Researcher: The target is an ANTAR domain-containing protein from Streptomyces: MRYAPAHQVTPPHEEQRLLRTALSAGDAALLEEVVELRARNEQLGQALASRAEIDQARGMLMALAPCSSDRAWELLVDVSQHCNIKLRDVAAALVATTEDQMLPQPIGRELRQALRHFQATGRG

The starting design is an antibody Fv: VH: QVQLQQSGPELVRPGASVKMSCKASGYTDDEFFFHWVKQRPGQALEWIGMIDLEYGFTTLNQKFRGKATLNVDKSSNTAYMQLSSLTSEDSAVYYCARYENGIFYWGQGTTLTVSS VL: DIQMTQSPASLSASVGETVTITCRASENIGTRLTWYQQKQGKSPQLLVYNANKLAEGVPSRFSGSGSGTQFSLKINSLQPEDFGGYFCQHSNTLPLTFGGGTKLEVK

A model of the two together, with the target as the first chain:
Amino acid sequence: MRYAPAHQVTPPHEEQRLLRTALSAGDAALLEEVVELRARNEQLGQALASRAEIDQARGMLMALAPCSSDRAWELLVDVSQHCNIKLRDVAAALVATTEDQMLPQPIGRELRQALRHFQATGRG
Amino acid sequence: QVQLQQSGPELVRPGASVKMSCKASGYTDDEFFFHWVKQRPGQALEWIGMIDLEYGFTTLNQKFRGKATLNVDKSSNTAYMQLSSLTSEDSAVYYCARYENGIFYWGQGTTLTVSS
Amino acid sequence: DIQMTQSPASLSASVGETVTITCRASENIGTRLTWYQQKQGKSPQLLVYNANKLAEGVPSRFSGSGSGTQFSLKINSLQPEDFGGYFCQHSNTLPLTFGGGTKLEVK
Repeated sequence: MRYAPAHQVTPPHEEQRLLRTALSAGDAALLEEVVELRARNEQLGQALASRAEIDQARGMLMALAPCSSDRAWELLVDVSQHCNIKLRDVAAALVATTEDQMLPQPIGRELRQALRHFQATGRG
Repeated sequence: QVQLQQSGPELVRPGASVKMSCKASGYTDDEFFFHWVKQRPGQALEWIGMIDLEYGFTTLNQKFRGKATLNVDKSSNTAYMQLSSLTSEDSAVYYCARYENGIFYWGQGTTLTVSS
Repeated sequence: DIQMTQSPASLSASVGETVTITCRASENIGTRLTWYQQKQGKSPQLLVYNANKLAEGVPSRFSGSGSGTQFSLKINSLQPEDFGGYFCQHSNTLPLTFGGGTKLEVK
């Protein structure tokens, strides 16, 4: 690692201080980048986990209705919007029913209504 | 309070493609949906589709499949819509909007003119 | 898809008159209906949501009513700023659809 100072060979005391300062500044910038990259990596990991749970809920709805993947997504969106509950929380509640948890009443009510609408219109 | 800023007007030739943008400024919830709506004079507004900012899941009105493609860039809080194989029927004002509890909150619109 | 039929398509009225615009949904949408005002060249502005709830800042001369398949927007004592476009939108299921609009013109 080097600056673009005009001169080198055996650095005097002042050049060694400047080099240490530059390396320290470069190290600080690199550390900031590492911290930012690790934070972004953690955010991406959390997003992937949430997406997987949403896809699991879609798969459950595809079997229950039955319906296509696109229609299962629309069903989740409809339920989320009717309940004013975040889509990932609707998905999590659905997935949790595989572990003997009860579906919360607002989500259960809206899901039953949306599924009845699917059947009444003949769409799958 | 989220505000939506859309890209400027576009004048393009038939057969071309165009890409317009919609930037959300202010706080965006971790579950934020961009919606797109087409408006032609003398016709009802048409919902084109939606895309979520976090995951990029897209839902298109079947009427616009093959015509519109939706994308997002989470790092810039920006949604994009590309319209392909343009004809004079695509000349319209295109709105992006956020949607909350059954209500659209509209951007300022992007005017697209398709002309020979 | 839910079809929204709005009437009338155009309406002429004088300042001070009371007018009513209607939307009919092709199936039961409960109260999931929203009304917008749109001035020429401007973005739509919210008037009424959930069929009968007046949006903040909207004058009380506007009111919405209805449920199921029949909905109305009433404007009492028209003011000069009320002339322009009006349309409804349902929020029951995807795809979202809109009424054909009503142009309210000064007589």

How does it sit?

Modeller: Every structure and outcome here is computed, and none is measured. Numbering is sequential along each chain; H: marks the heavy chain, L: the light, and target residues have no prefix.

The Fv covers a mostly helical surface. Acidic H:Asp29, H:Asp30 and H:Glu31 in CDR-H1 meet the Lys86–Arg88 stretch. H:Phe33 and CDR-H2 cover Arg51, Ile54, Trp73 and Val77, while CDR-H3 touches Gln81 and Asn84. The light chain reaches Glu74, His82, Glu110 and His117. This is our first working design.

Researcher: What happens with arginine in place of H:Asp29 and proline in place of L:Leu94?

Modeller: Predicted affinity is about the same. H:Arg29 gives up the Lys86 salt bridge, while L:Pro94 in CDR-L3 keeps the Glu74 contact and adds Asp78. New contacts with Val77 and His117 may offset the loss. The working design stays.

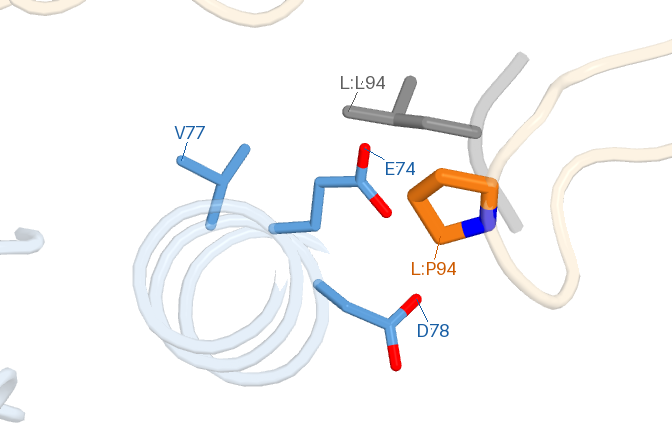
Proline in place of L:Leu94 near Glu74, Val77 and Asp78, with old side chains gray, new ones orange and target residues blue. Only one of the repeated predictions is pictured each time, with dashes for its possible hydrogen bonds; a bond that most other predictions lack is treated as absent in the text.

Researcher: And leucine in place of H:Phe33, tyrosine in place of H:Met50 and serine in place of H:Tyr99?

Modeller: This candidate is predicted to bind more weakly and is dropped. The original residues rest against Trp73, Val77 and Gln81, respectively. Resizing them together may spoil the fit, but no reliable pose emerges to show how.

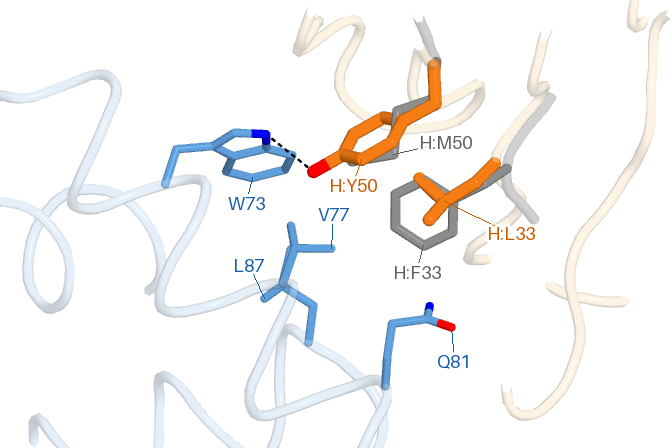
Tyrosine in place of H:Met50 and leucine in place of H:Phe33, near Trp73, Val77, Gln81 and Leu87.

Researcher: What about tyrosine in place of both H:Phe33 and L:Arg32, with valine in place of L:Thr93?

Modeller: The predicted effect is neutral, so nothing carries forward. H:Tyr33 only grazes Trp73. In CDR-L1, L:Tyr32 keeps the His82 contact and trades the Glu110 salt bridge for a hydrogen bond, while L:Val93 leans on His117. Gains and losses may cancel.

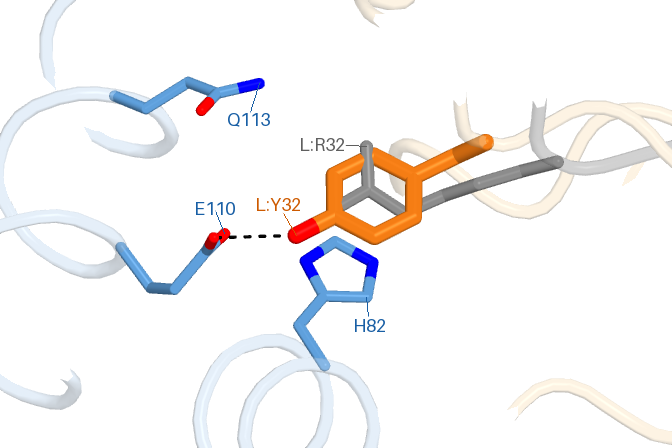
Tyrosine in place of L:Arg32, near His82, Glu110 and Gln113.

Researcher: How does leucine in place of H:Glu31 fare with arginine in place of H:Thr59?

Modeller: Predicted affinity is lower, and the working design stands. H:Glu31 hydrogen-bonds to the backbone of Leu87 and Arg88, which a leucine side chain cannot do. Arginine is also much longer than H:Thr59, which hydrogen-bonds to Trp73. With the pose uncertain, either could be responsible.

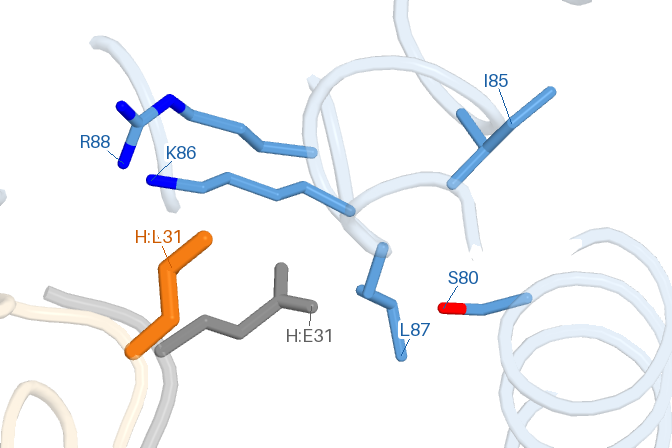
Leucine in place of H:Glu31, laid onto the earlier pose near Lys86, Leu87 and Arg88.

Researcher: Take isoleucine in place of H:Glu54, histidine in place of H:Thr59 and asparagine in place of L:Arg32.

Modeller: The predicted effect is negative, so we leave these behind. H:Glu54 only brushes Ala47, so disturbing the bonds from H:Thr59 to Trp73 or L:Arg32 to Glu110 seems likelier to matter. The model cannot place this candidate dependably.

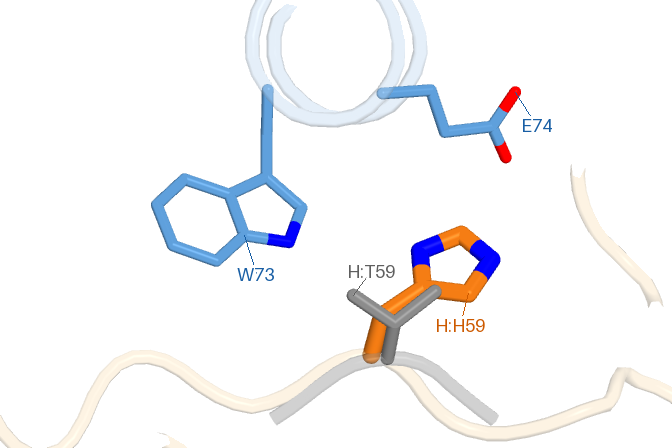
Histidine in place of H:Thr59, near Trp73 and Glu74.

Researcher: What comes of methionine in place of H:Phe57 and leucine in place of L:Asn92?

Modeller: The pair is predicted to bind more tightly and joins the working design. H:Met57 in CDR-H2 stays against Trp73, though it loses Arg51 in this pose. L:Leu92 keeps the backbone hydrogen bond to His82 and adds packing against His117. That extra nonpolar contact may help, but the mutations' shares are unknown.

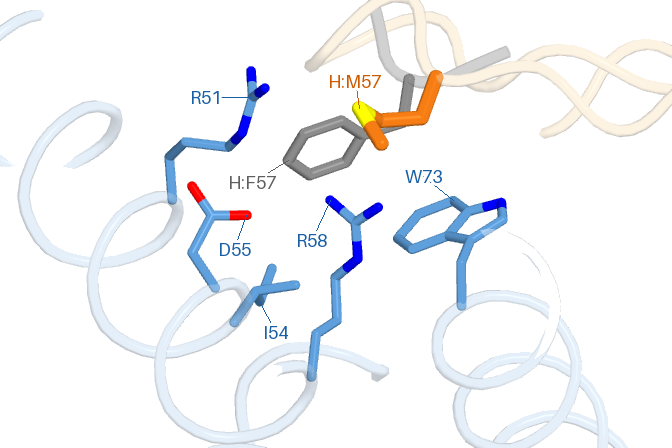
Methionine in place of H:Phe57, near Arg51, Ile54, Arg58 and Trp73.

Researcher: And tyrosine in place of both H:Glu31 and L:Ser91?

Modeller: Predicted affinity is far lower, and neither is kept. H:Glu31 grips the target backbone, and little L:Ser91 bonds to His82 through its own backbone. Bulky rings might crowd either site, though there is no trustworthy pose to check.

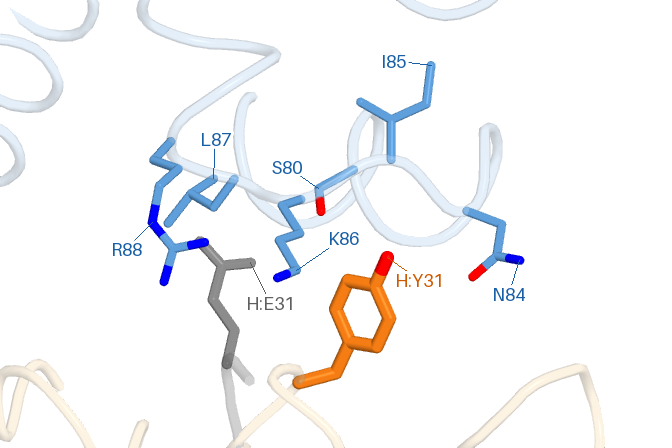
Tyrosine in place of H:Glu31, laid onto the earlier pose near Lys86, Leu87 and Arg88.

Researcher: What about leucine in place of H:Met57, with serine in place of both H:Asn101 and L:Glu27?

Modeller: Predicted affinity hardly moves, and neither does the working design. H:Leu57 lies against Arg51 and Trp73, suggesting that another nonpolar side chain fits there. H:Ser101, like the asparagine, makes only slight contact. L:Ser27 loses the His117 hydrogen bond, while H:Tyr55 gains one to Ser50.

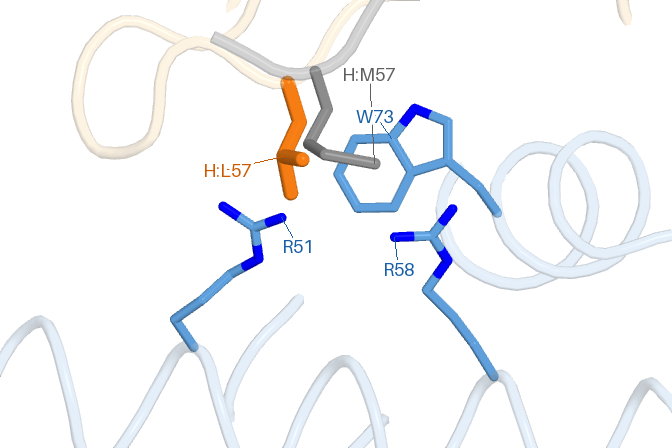
Leucine in place of H:Met57, near Arg51, Arg58 and Trp73.

Researcher: Consider glutamine in place of H:Glu31, asparagine in place of both H:Met50 and H:Thr59, and tyrosine in place of L:Arg32.

Modeller: This candidate is predicted to bind more weakly and is set aside. Glutamine removes a negative charge beside Lys86 and Arg88, and H:Asn50 offers a polar group where methionine covers Val77. Both are plausible costs, but the pose is unresolved.

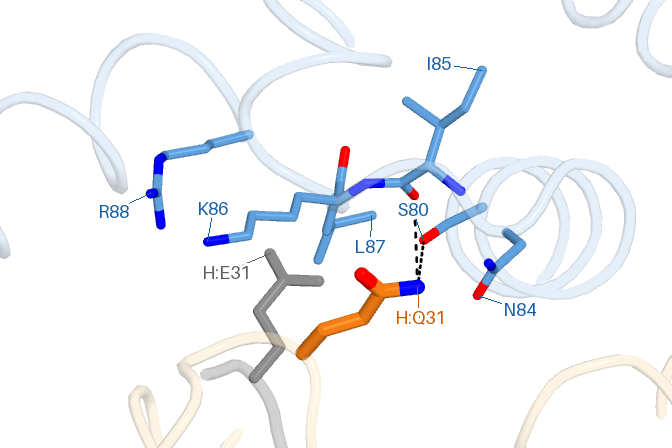
Glutamine in place of H:Glu31, near Lys86, Leu87 and Arg88.

Researcher: And aspartate in place of H:Glu31 with leucine in place of H:Phe33?

Modeller: The predicted effect is strongly negative, so both are discarded. Aspartate keeps the charge but may be too short to reach the Leu87 and Arg88 backbone. Leucine may cover Trp73 and Val77 less well than a ring. Without a credible pose, both remain guesses.

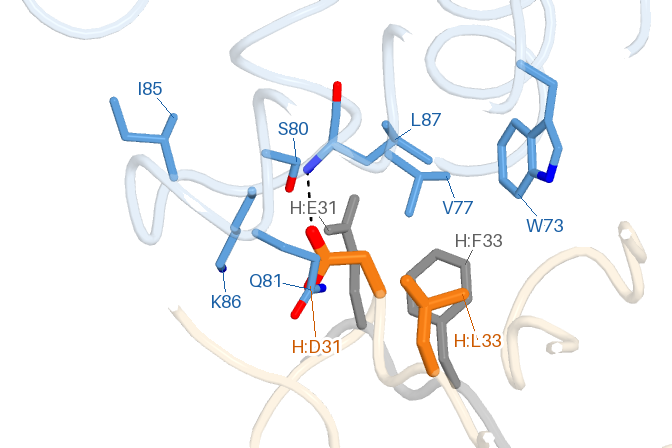
Aspartate in place of H:Glu31 and leucine in place of H:Phe33, near Trp73, Val77, Lys86 and Leu87.

Researcher: What does tyrosine in place of L:Arg32 do alone?

Modeller: Predicted affinity is higher, and it enters the working design. The ring lies against His82, and a hydrogen bond to Glu110 replaces the salt bridge. H:Asn101 also gains a backbone hydrogen bond to Gln81. Tyrosine probably suits a site offering both a ring and a polar partner; other mutations may have masked that earlier.

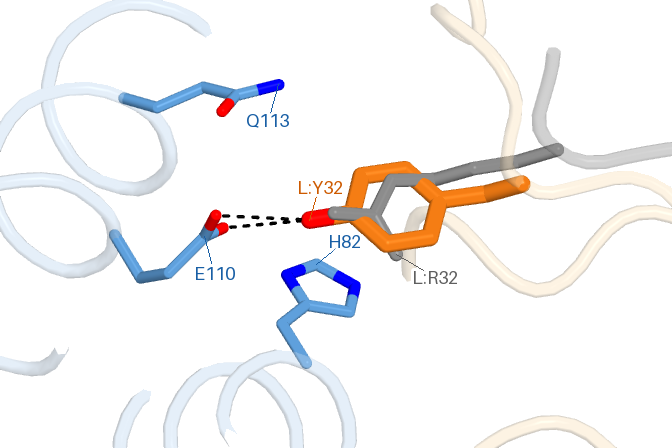
Tyrosine in place of L:Arg32, beside His82, Glu110 and Gln113.

Researcher: How about aspartate in place of H:Met57, threonine in place of L:Glu27, and tyrosine in place of both L:Ser91 and L:Thr93?

Modeller: That candidate is predicted to bind much more weakly and goes no further. H:Asp57 forms a salt bridge with Arg51 and still touches Trp73, but loses Arg58. L:Thr27 lets go of His117, and L:Leu94 of Glu74. The tyrosines preserve their positions' contacts. A charge beside Trp73 may be costly, though the contacts don't single out a cause.

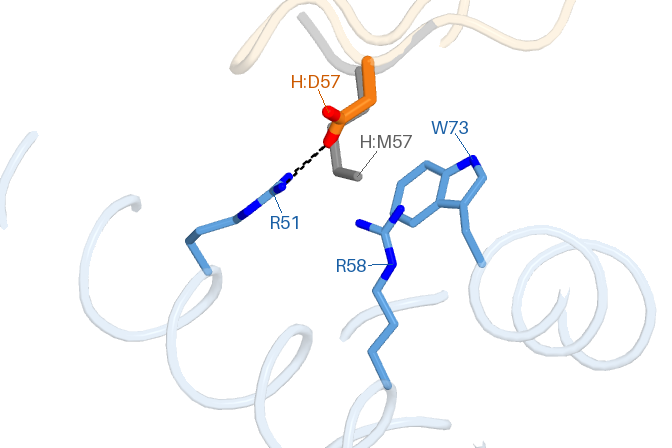
Aspartate in place of H:Met57, near Arg51, Arg58 and Trp73.

Researcher: What happens with histidine in place of H:Asp52, arginine in place of L:Gly30 and leucine in place of L:Ser91?

Modeller: The predicted effect is positive, and all three carry forward. Where glycine made no lasting contact, L:Arg30 in CDR-L1 forms a salt bridge with Glu110 and rests on Gln113. H:His52 and L:Leu91 only skim the target, and the bonds from position L:91 to His82 and H:Asp30 to Lys86 disappear. The new charge pair is the likeliest benefit, though it isn't isolated.

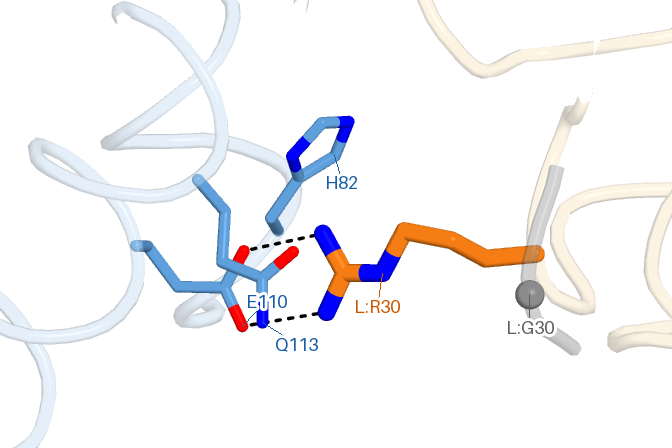
Arginine in place of L:Gly30, near His82, Glu110 and Gln113.

Researcher: And alanine in place of H:Glu31, aspartate in place of H:His52 and asparagine in place of L:Leu92?

Modeller: Predicted affinity is lower, so the working design holds. H:Ala31 still touches Lys86 but loses the backbone hydrogen bonds and the Arg88 salt bridge. L:Asn92 gives up packing on His117, while H:Asp52 merely brushes Trp73. A new bridge from H:Glu54 to Arg88 apparently cannot compensate.

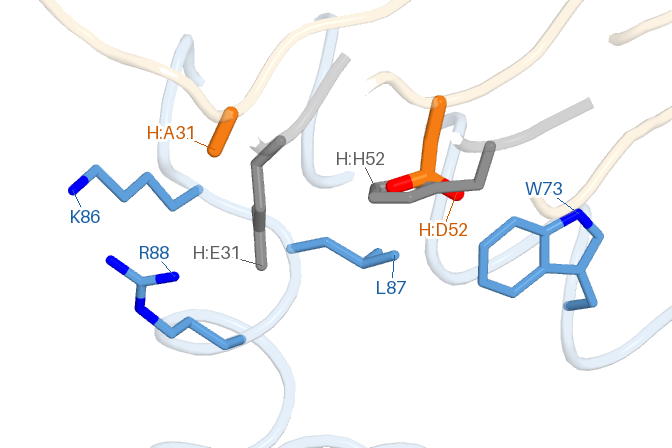
Alanine in place of H:Glu31 and aspartate in place of H:His52, near Trp73, Lys86, Leu87 and Arg88.

Researcher: What about glutamate in place of H:Phe32, serine in place of L:Thr93 and tyrosine in place of L:Leu96?

Modeller: Predicted affinity is essentially unchanged, and none is adopted. H:Glu32, like the phenylalanine, finds no stable partner. L:Ser93 loses threonine's hydrogen bond to Asp78, while L:Tyr96 makes a new one to Gln81, perhaps an even trade.

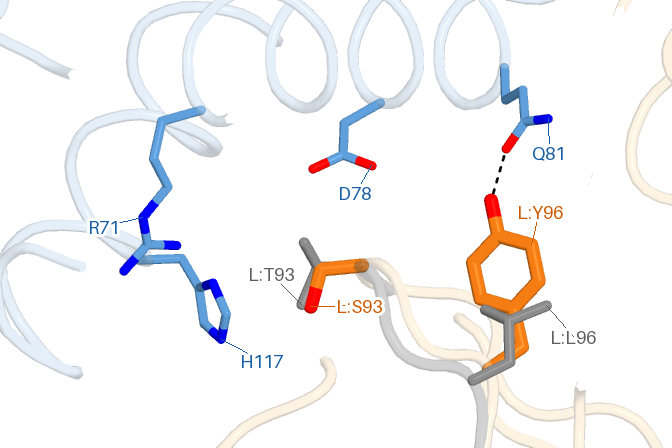
Serine in place of L:Thr93 and tyrosine in place of L:Leu96, near Asp78, Gln81 and His117.

Researcher: And asparagine in place of H:Asp30, alanine in place of H:Glu31, glutamate in place of H:Phe32 and leucine in place of H:Tyr99?

Modeller: This candidate is predicted to bind more tightly and becomes the working design. H:Asn30 and H:Ala31 give up their Arg88 salt bridges, but H:Glu32 now packs against Lys86 and Leu87 and hydrogen-bonds to the Leu87 backbone. It seems to inherit the role of H:Glu31, which may explain why it was idle while that glutamate remained. H:Leu99 keeps the Gln81 contact, and H:Asn101 bonds to Asn84. The gain belongs to the set.

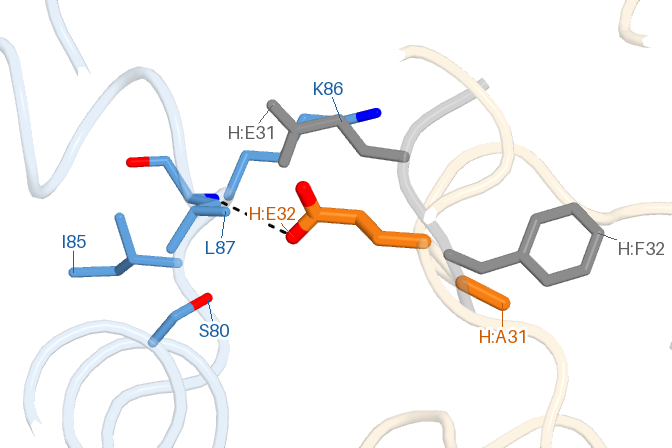
Alanine in place of H:Glu31 and glutamate in place of H:Phe32 near Lys86 and Leu87, with the old binder laid onto the new pose.

Researcher: Which design is best overall?

Modeller: That last one, with a confidently modelled interface and far higher predicted affinity than the start: VH: QVQLQQSGPELVRPGASVKMSCKASGYTDNAEFFHWVKQRPGQALEWIGMIHLEYGMTTLNQKFRGKATLNVDKSSNTAYMQLSSLTSEDSAVYYCARLENGIFYWGQGTTLTVSS VL: DIQMTQSPASLSASVGETVTITCRASENIRTYLTWYQQKQGKSPQLLVYNANKLAEGVPSRFSGSGSGTQFSLKINSLQPEDFGGYFCQHLLTLPLTFGGGTKLEVK

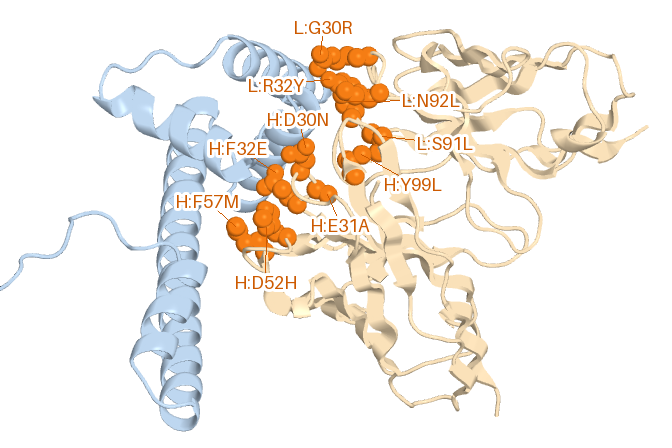
The final complex, with the target pale blue, the binder pale orange and side chains that differ from the start as orange spheres.

Researcher: So what does this target want from a binder?

Modeller: The predictions favor a CDR-H1 glutamate that reaches the Leu87 backbone, from either H:31 or H:32. Around Trp73, Val77, Arg51 and Ile54, they favor aromatic or nonpolar cover from H:Phe33, H:Met50, H:Tyr55 and H:Met57, with small, polar H:Thr59 bonding to Trp73. On the light chain, they favor tyrosine at L:32 against His82, a positive charge at L:30 facing Glu110, and leucine at L:92 against His117.

They disfavor removing that glutamate without a substitute. Candidates that replace H:Met50 or H:Thr59, or carry leucine at H:33, aspartate at H:57 or tyrosine at L:91, are also predicted to bind more weakly. Those mutations always come with others, so treat them as cautions.